The starting design is a 67-residue helical minibinder, and its target is a YkgJ family cysteine cluster protein from Myxococcia.

Target sequence: MSVPWFADGLRFACTRCGNCCRGAGSVRVSDAEIVRLSRRLALDDLEFRAMYTRRLRGGDVSLRETREKACVFYDPAVGCRVHSDRPLQCRSWPFWSAVVHSPERWAEEAQNCPGMNRGPRRDAGHIARTAERDGTSMGRTAQGSLRRR

Starting binder sequence: QRRWSPSFQRLARLAEELARARSRAERRRILREVAETDYDFEPESPEEAEAAYELFREVRRAVRRRR

In silico complex, binder last:
């Protein structure tokens, strides 16, 4: 295995700025995460799905967005209303495989996330493990392909 | 002056039915139909997209009401 460019680790501390809750893109949720969020909100599965989810092309399920294009659980006054139970995609930010792919991609995202390059350092092993299961794909490999024989 | 799409019209009717449902079984049948209809729904205009936000607010309101 080659040494990753983040071998010395990367710093991150969420400032709850809300940028990742706003903007283009979808917050993917697994069935298990739907159960956890439903329990938190005292809803059954069908209620939660009808109230708070939509389906993406390809079959993945996403949280809904507000009229302002923010995640349905984002509140400008407090941030994410379900922060302690947020989906893996949100918990793993900014250590997505696509974001930690290169120092250039990391620097691009840091322009829009004030928590990047601040706070506690996460070691390279933690970053790599997080990027392998970041929640941005429910059935796609991080390498983007199936192996040929 | 685009009319609402068939999927949106079905969702609007389901939201009204949900508000009037009296039993858990009836509510669950309606919610399943909402999810199935919504999975094929793509707004056909900016006006329909705006109306859809209000529609899903009504769905949430109907779920929260005890019946």
């Amino acid at each position: 295995m080659s040494v990753p460019w983040f071998a010395d680790g990367l710093r991150f501390a969420c400032t709850r700025c809300g940028n990742c809750c706003r903007g283009a893109g979808s917050v993917r949720v697994s069935d298990a995460e739907i159960v956890r969020l439903s329990r938190r909100l005292a809803l059954d599965d069908l209620e939660f799905r009808a109230m708070y989810t939509r389906r993406l092309r390809g079959g993945d399920v996403s949280l809904r967005e507000t009229r302002e294009k923010a995640c349905v659980f984002y509140d400008p006054a407090v941030g994410c209303r379900v922060h302690s139970d947020r989906p893996l995609q949100c918990r793993s930010w900014p250590f997505w495989s696509a974001v930690v792919h290169s120092p250039e991609r990391w620097a691009e995202e840091a322009q829009n996330c004030p928590g990047m390059n601040r706070g506690p350092r996460r070691d390279a092993g933690h970053i790599a493990r997080t990027a392998e299961r970041d929640g941005t794909s429910m059935g796609r490999t991080a390498q983007g392909s199936l192996r040929r024989r | 002056q685009r009319r609402w799409s068939p999927s949106f019209q079905r969702l609007a009717r389901l939201a009204e039915e949900l508000a009037r449902a009296r039993s858990r079984a009836e509510r669950r049948r309606i919610l399943r139909e909402v999810a199935e209809t919504d999975y094929d729904f793509e707004p056909e205009s900016p006006e329909e997209a705006e109306a859809a936000y209000e529609l899903f607010r009504e769905v949430r309101r109907a779920v929260r009401r005890r019946r």

The binder rests its second and third helices against the target. On helix 2, Arg28, Leu31 and Arg32 gather around target Leu46, while Tyr39 lies against target Arg55. On helix 3, Arg60, Val63 and Arg64 cover target Met51. Salt bridges join binder Arg28, Asp38 and Glu50 to target Asp44, Arg64 and Arg67, respectively.

All structures and binding effects here are computed, and none has been tested experimentally. Each mutant is made from the best design so far, called the parent sequence, and compared with it.

## Mutant 1: R28V/R64Y

With R28V/R64Y, the binder is predicted to bind less readily. Binder Val28 loses the salt bridge to target Asp44 and only grazes target Leu46, whereas Tyr64 keeps the old arginine's contacts with target Met51 and Tyr52. That suggests position 28 as the source of the loss. The parent sequence stays.

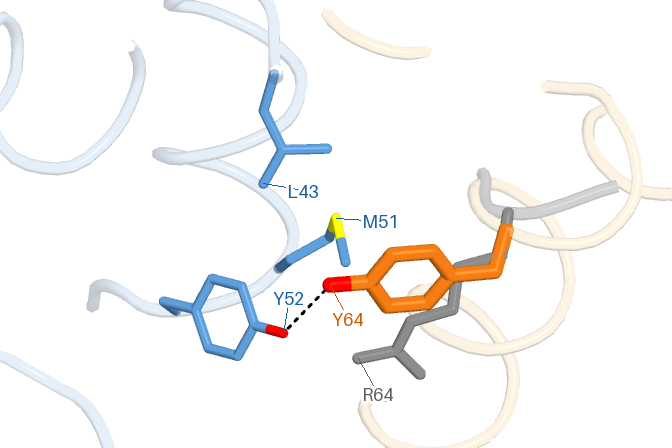
R64Y beside target Leu43, Met51 and Tyr52, with the old side chain gray, the new one orange and target residues blue. These views use one predicted model apiece and draw its polar contacts as dashes; some don't hold up in repeat predictions, and the text doesn't count them.

## Mutant 2: D38E/E50I

The modeled consequence of D38E/E50I for complex formation is a large loss. Binder Asp38 and Glu50 pair with target Arg64 and Arg67 in the parent sequence; the mutant lengthens one acid and removes the other. It cannot be placed reliably on the target, so its contacts are unknown, and it is discarded.

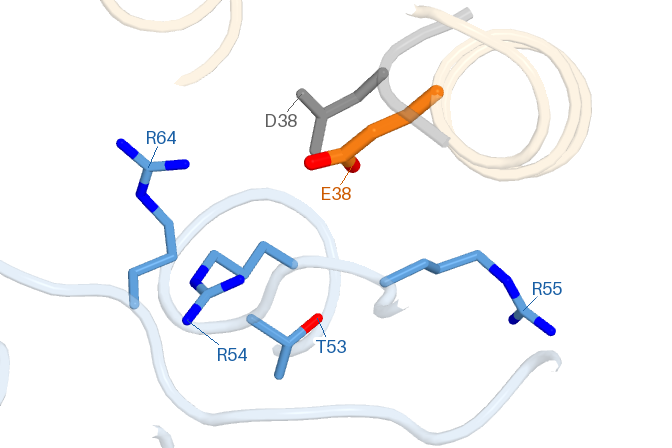
D38E with target Thr53, Arg54, Arg55 and Arg64.

## Mutant 3: R32V/F56S

The R32V/F56S variant is expected to bind on par with the parent sequence. The smaller Val32 and Ser56 still touch target Leu46 and Arg64, respectively. The binder shifts, giving up salt bridges to target Asp44 and Arg64 while gaining packing against target Arg49, Ala50 and Arg54. These changes may cancel, and neither substitution is kept.

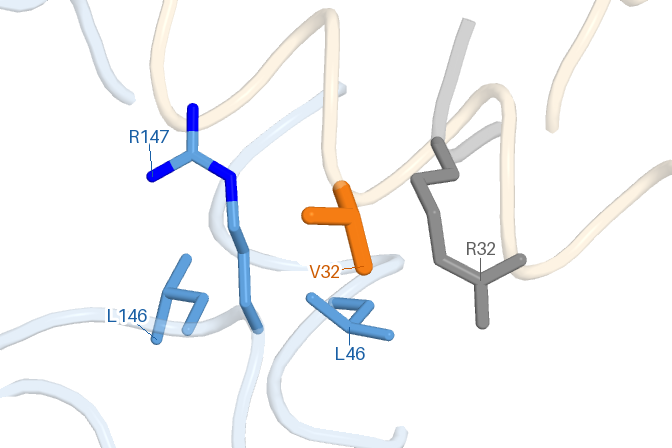
R32V with target Leu46, Leu146 and Arg147.

## Mutant 4: D38S/Y53T/R60N

With D38S/Y53T/R60N, binding drops sharply, per the model. The substitutions remove the charge facing target Arg64, the ring against target Thr66 and Arg67, and the long side chain over target Met51 and Tyr52. No dependable binding arrangement emerges to show which matters most. The parent sequence stands.

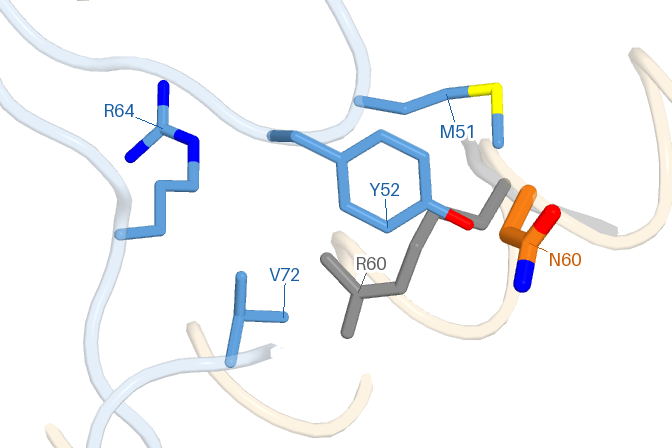
R60N with target Met51, Tyr52, Arg64 and Val72.

## Mutant 5: Y53A/R60E

Y53A/R60E makes the design a much stronger predicted binder. Binder Ala53 gives up the tyrosine's packing, and Glu60 retains only the contact with target Met51. The binder resettles, bringing Arg28 to target Glu47, Leu31 to target Ala50 and Ala35 to target Arg49, while its Asp38 salt bridge breaks.

Removing a bulky ring may allow a better fit, and an acid may suit this arginine-rich surface, but the two effects cannot be separated. This mutant becomes the parent sequence.

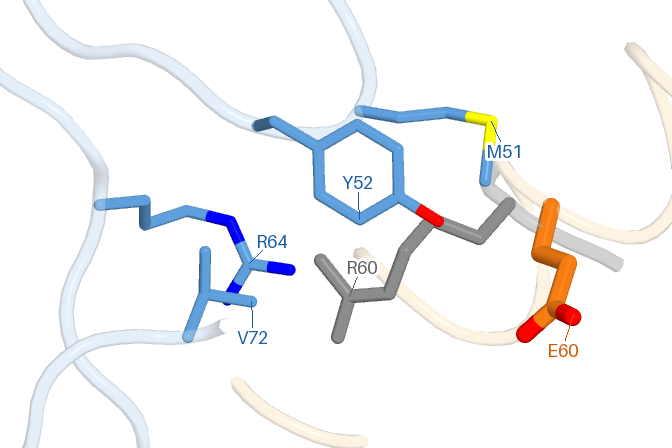
R60E with target Met51, Tyr52, Arg64 and Val72.

## Mutant 6: A49Q/F56E

Introducing A49Q/F56E leaves predicted affinity essentially unchanged. Binder position 49 only brushes target Arg67 either way. Glu56 replaces aromatic packing against target Arg64 with a salt bridge, but binder Glu50 loses its bridge to target Arg67, possibly offsetting the gain. The pair is not adopted.

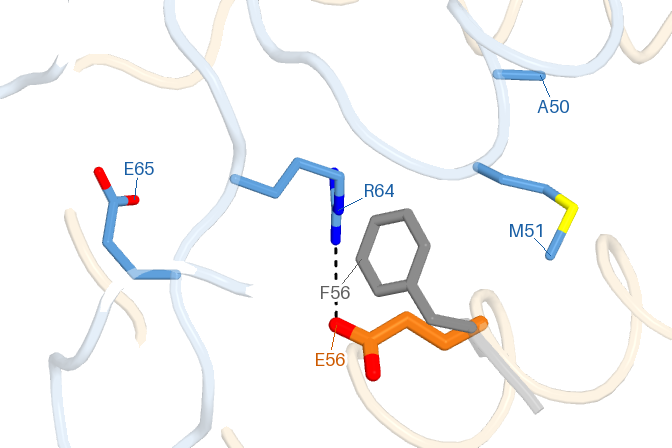
F56E with target Ala50, Met51, Arg64 and Glu65.

## Mutant 7: F41Y/R66N

Carrying F41Y/R66N, the binder is expected to bind less readily. Its loop position 41 has no lasting contact with either ring. Asn66 loses a salt bridge to target Glu47, but binder Arg67 takes up that partner, so the contacts do not clearly explain the decline. The parent sequence is retained.

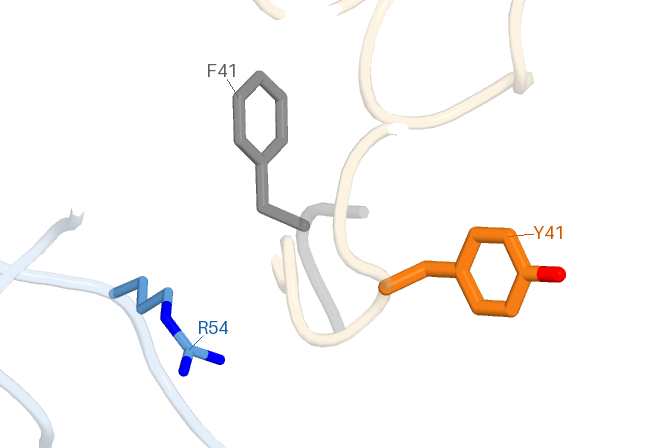
F41Y with target Arg54.

## Mutant 8: S7N/A35V/R64Y

For S7N/A35V/R64Y, the computed effect on complex formation is a gain. Binder position 7 remains without steady contact. Val35 puts more nonpolar bulk against target Arg49 and Ala50, and Tyr64 reaches target Leu43 and Met51, replacing an arginine that is disengaged in this parent sequence.

The binder also moves, restoring its Asp38 salt bridge and letting Tyr39 hydrogen-bond to target Arg49, although Leu31 leaves target Leu46 and Ala50. Better packing at 35 and 64 is a plausible explanation. All three substitutions carry forward.

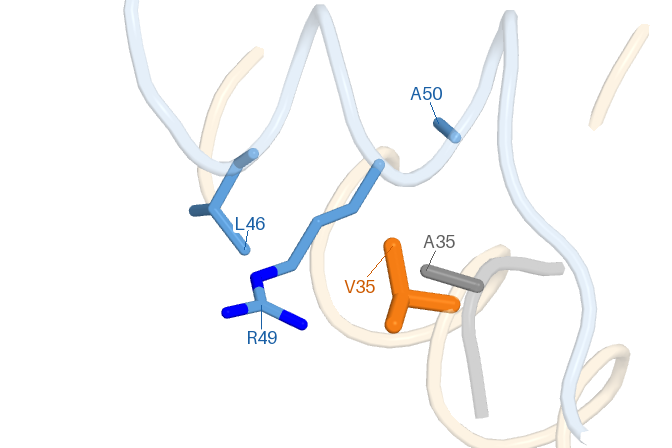
A35V with target Leu46, Arg49 and Ala50.

## Mutant 9: R28Y/E54F/R67K

The R28Y/E54F/R67K variant is predicted to bind far more weakly than the parent sequence. Binder Tyr28 offers target Asp44 a hydrogen bond in place of a salt bridge and leaves target Leu46. Phe54 finds no steady partner, and Lys67 loses the arginine's hydrogen bond to the backbone of target Ala42. Binder Tyr39 also releases target Thr53 and Val61, suggesting that the disruption spreads. The mutant is dropped.

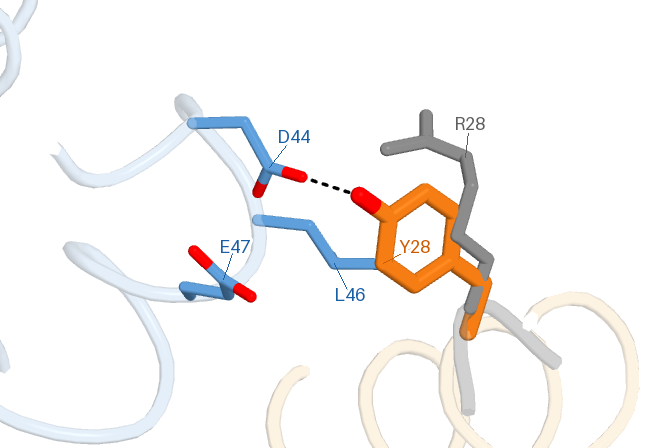
R28Y with target Asp44, Leu46 and Glu47.

## Mutant 10: E42F/V63L

With E42F/V63L, modeled binding holds steady. Binder Phe42 trades a salt bridge with target Arg57 for packing against that residue and neighboring Leu56. Binder Leu63 keeps target Met51 but loses target Glu47. These look like even exchanges, and the parent sequence stays.

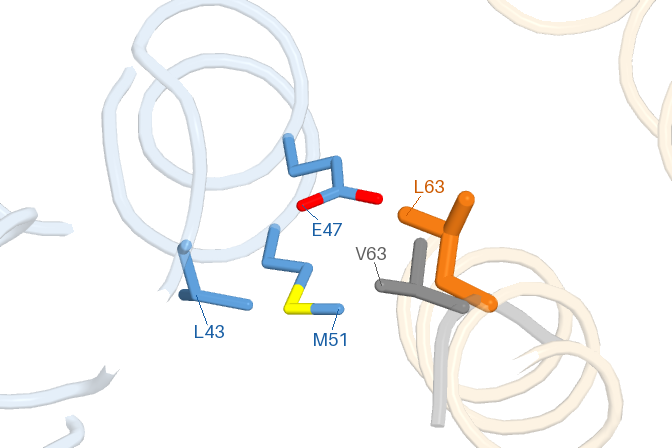
V63L with target Leu43, Glu47 and Met51.

## Mutant 11: R28Y/A53E

R28Y/A53E leaves the design a weaker predicted binder. Binder Glu53 adds a salt bridge to target Arg67, which Ala53 now simply touches. Tyr28 rests against target Leu46 but loses the bridge to target Asp44. Replacing binder Arg28 again accompanies a loss, implicating it without isolating it. Neither substitution is kept.

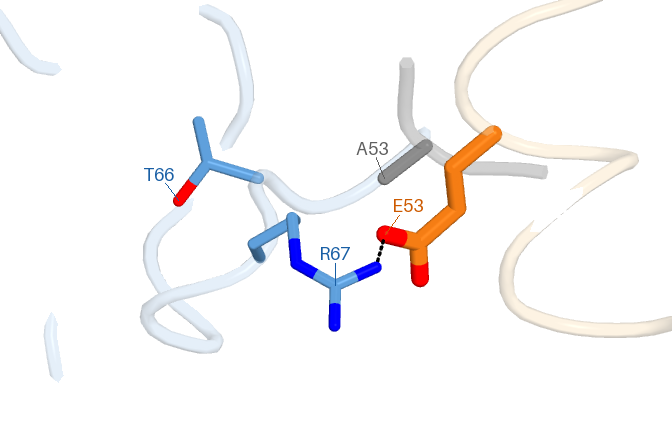
A53E with target Thr66 and Arg67.

## Mutant 12: V34I/D38G

Introducing V34I/D38G increases predicted affinity. Binder Ile34 keeps the contact with target Ala50 using a larger side chain, while Gly38 surrenders the salt bridge and hardly meets target Arg64. Isoleucine may fill the space better, and exposed salt bridges often contribute little because water competes for the charges. The contacts alone do not explain the gain. Both substitutions enter the parent sequence.

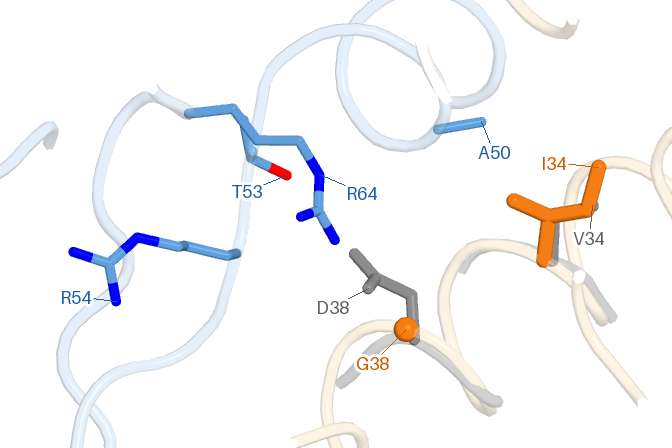
V34I/D38G with target Ala50, Thr53, Arg54 and Arg64.

## Mutant 13: E60R/R66A

With E60R/R66A, the binder is modeled to bind about as before. By now, binder Glu60 hydrogen-bonds to target Tyr52 and pairs with target Arg81. Arginine exchanges those links for a hydrogen bond to the backbone of target Met51, still covering Met51 and Tyr52. Binder position 66 is disengaged either way. Reach may therefore matter more than charge at 60. The parent sequence is unchanged.

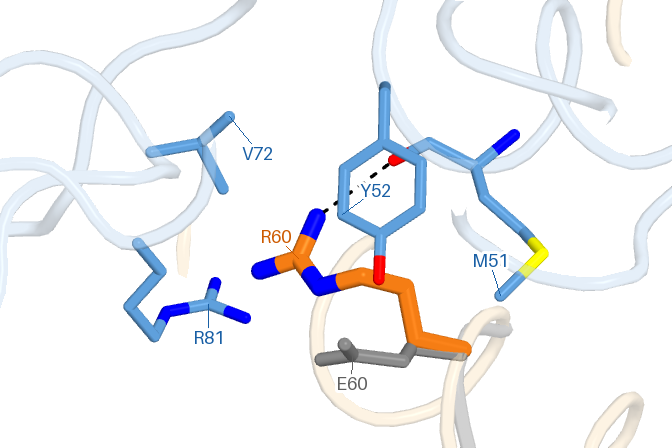
E60R with target Met51, Tyr52, Val72 and Arg81.

## Mutant 14: F56N/E60D

The predicted result of F56N/E60D is a large loss in complex formation. Binder Asn56 swaps packing for a hydrogen bond to target Arg64. Asp60 keeps target Met51 but loses target Tyr52 and Arg81, and binder Tyr39 rearranges its contacts. Since earlier mutants tolerate serine or glutamate at 56, the shortened acid at 60 is the likelier cause. The pair is rejected.

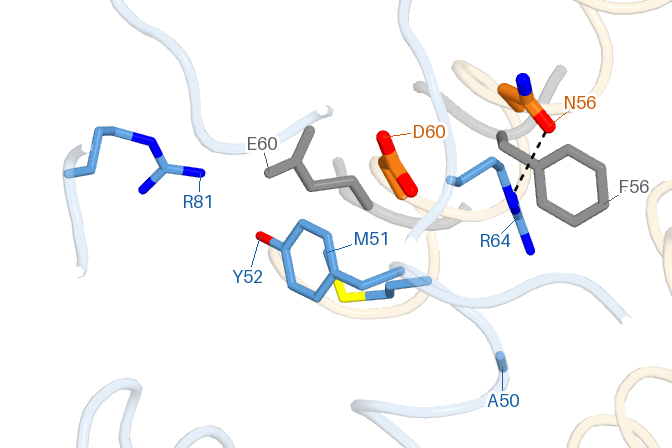
F56N/E60D with target Ala50, Met51, Tyr52, Arg64 and Arg81.

## Mutant 15: R32H/V59R/R67Y

The R32H/V59R/R67Y variant is expected to show weaker binding than the parent sequence. Binder His32 preserves contact with target Leu46. Arg59 gains a hydrogen bond to the backbone of target Ala50 but brings positive charge near target Arg64. Tyr67 merely skims target Ala42 and Leu43 and loses a salt bridge to target Glu47. Repulsion and a loosened terminus could both contribute, and the mutant is set aside.

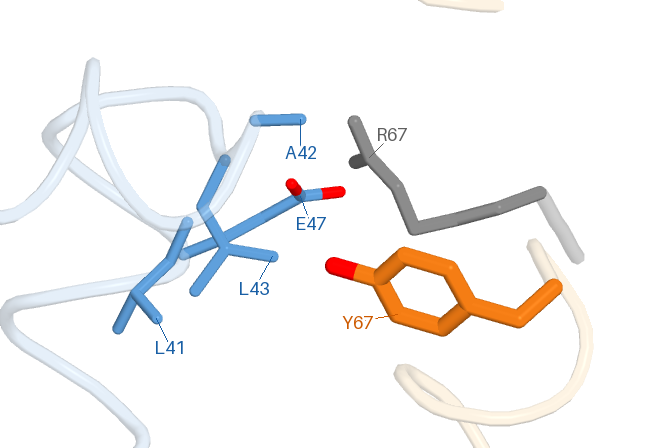
R67Y with target Leu41, Ala42, Leu43 and Glu47.

## Mutant 16: V63S/R67K

With V63S/R67K, binding stays level, per the model. Binder Ser63 retains target Met51 but not Glu47, and Lys67 loses all the arginine's steady contacts. Those terminal contacts seem dispensable, which points toward the other substitutions in mutants 9 and 15. The parent sequence remains.

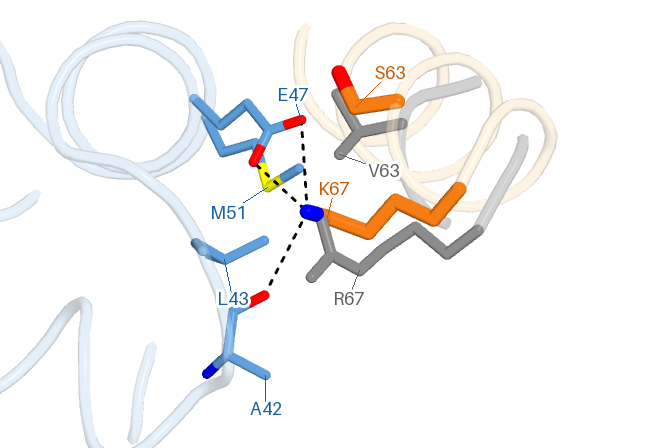
V63S/R67K with target Ala42, Leu43, Glu47 and Met51.

## Mutant 17: V35I/D40E/Y64A

V35I/D40E/Y64A leaves the design an equally good predicted binder. Binder Ile35 extends its packing to target Leu46, and Glu40 preserves a salt bridge to target Arg55. Ala64 gives up target Leu43 and Met51. Extra packing on binder helix 2 may balance the loss on helix 3. None of these is carried forward.

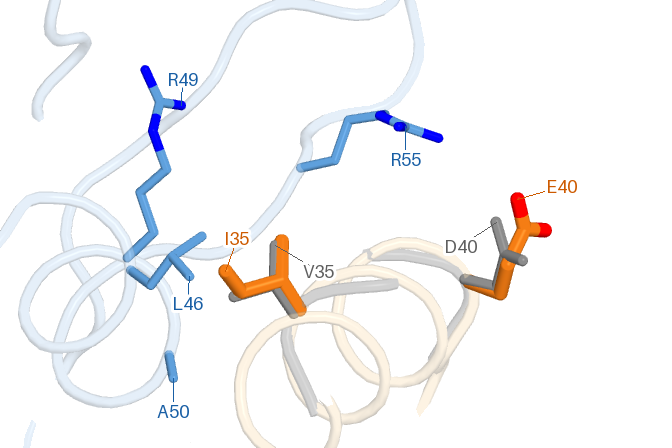
V35I/D40E with target Leu46, Arg49, Ala50 and Arg55.

## The resulting design

The best design is mutant 12, which carries S7N/V34I/A35V/D38G/Y53A/R60E/R64Y and is predicted to bind far better than the start.

Final sequence: QRRWSPNFQRLARLAEELARARSRAERRRILREIVETGYDFEPESPEEAEAAAELFREVERAVYRRR

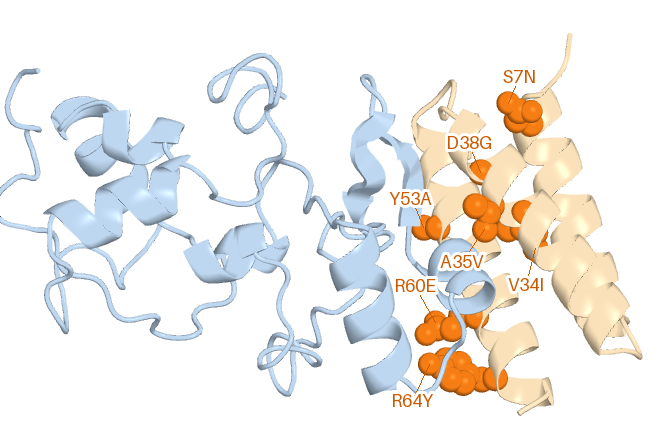
The whole final complex, with the target pale blue, the binder pale orange and side chains that differ from the start as orange spheres.

On binder helix 2, the predictions favor arginine at 28, whose charged tip meets target Asp44 while its stem can lie along target Leu46. Branched nonpolar residues at 31, 34 and 35 cover the target helix at Glu47, Arg49 and Ala50. Binder Tyr39, never substituted, hydrogen-bonds to target Arg49 and Thr53 and lies against the target's strands. Acids at binder 40 and 50 pair with target Arg55 and Arg67, but position 38 needs no charge.

On binder helix 3, they favor small alanine at 53 together with a residue at 60 long enough to reach target Met51 and Tyr52. Glutamate also pairs with target Arg81, though arginine appears comparable. Binder Phe56, Val63, Tyr64 and terminal Arg67 extend the interface, but each is replaceable in at least one combination.

The predictions argue against replacing binder Arg28, shortening residue 60, putting positive charge at 59 near target Arg64, or altering the acids at binder 38 and 50 together. Each warning comes from combined substitutions, so the blame on any single position remains an inference.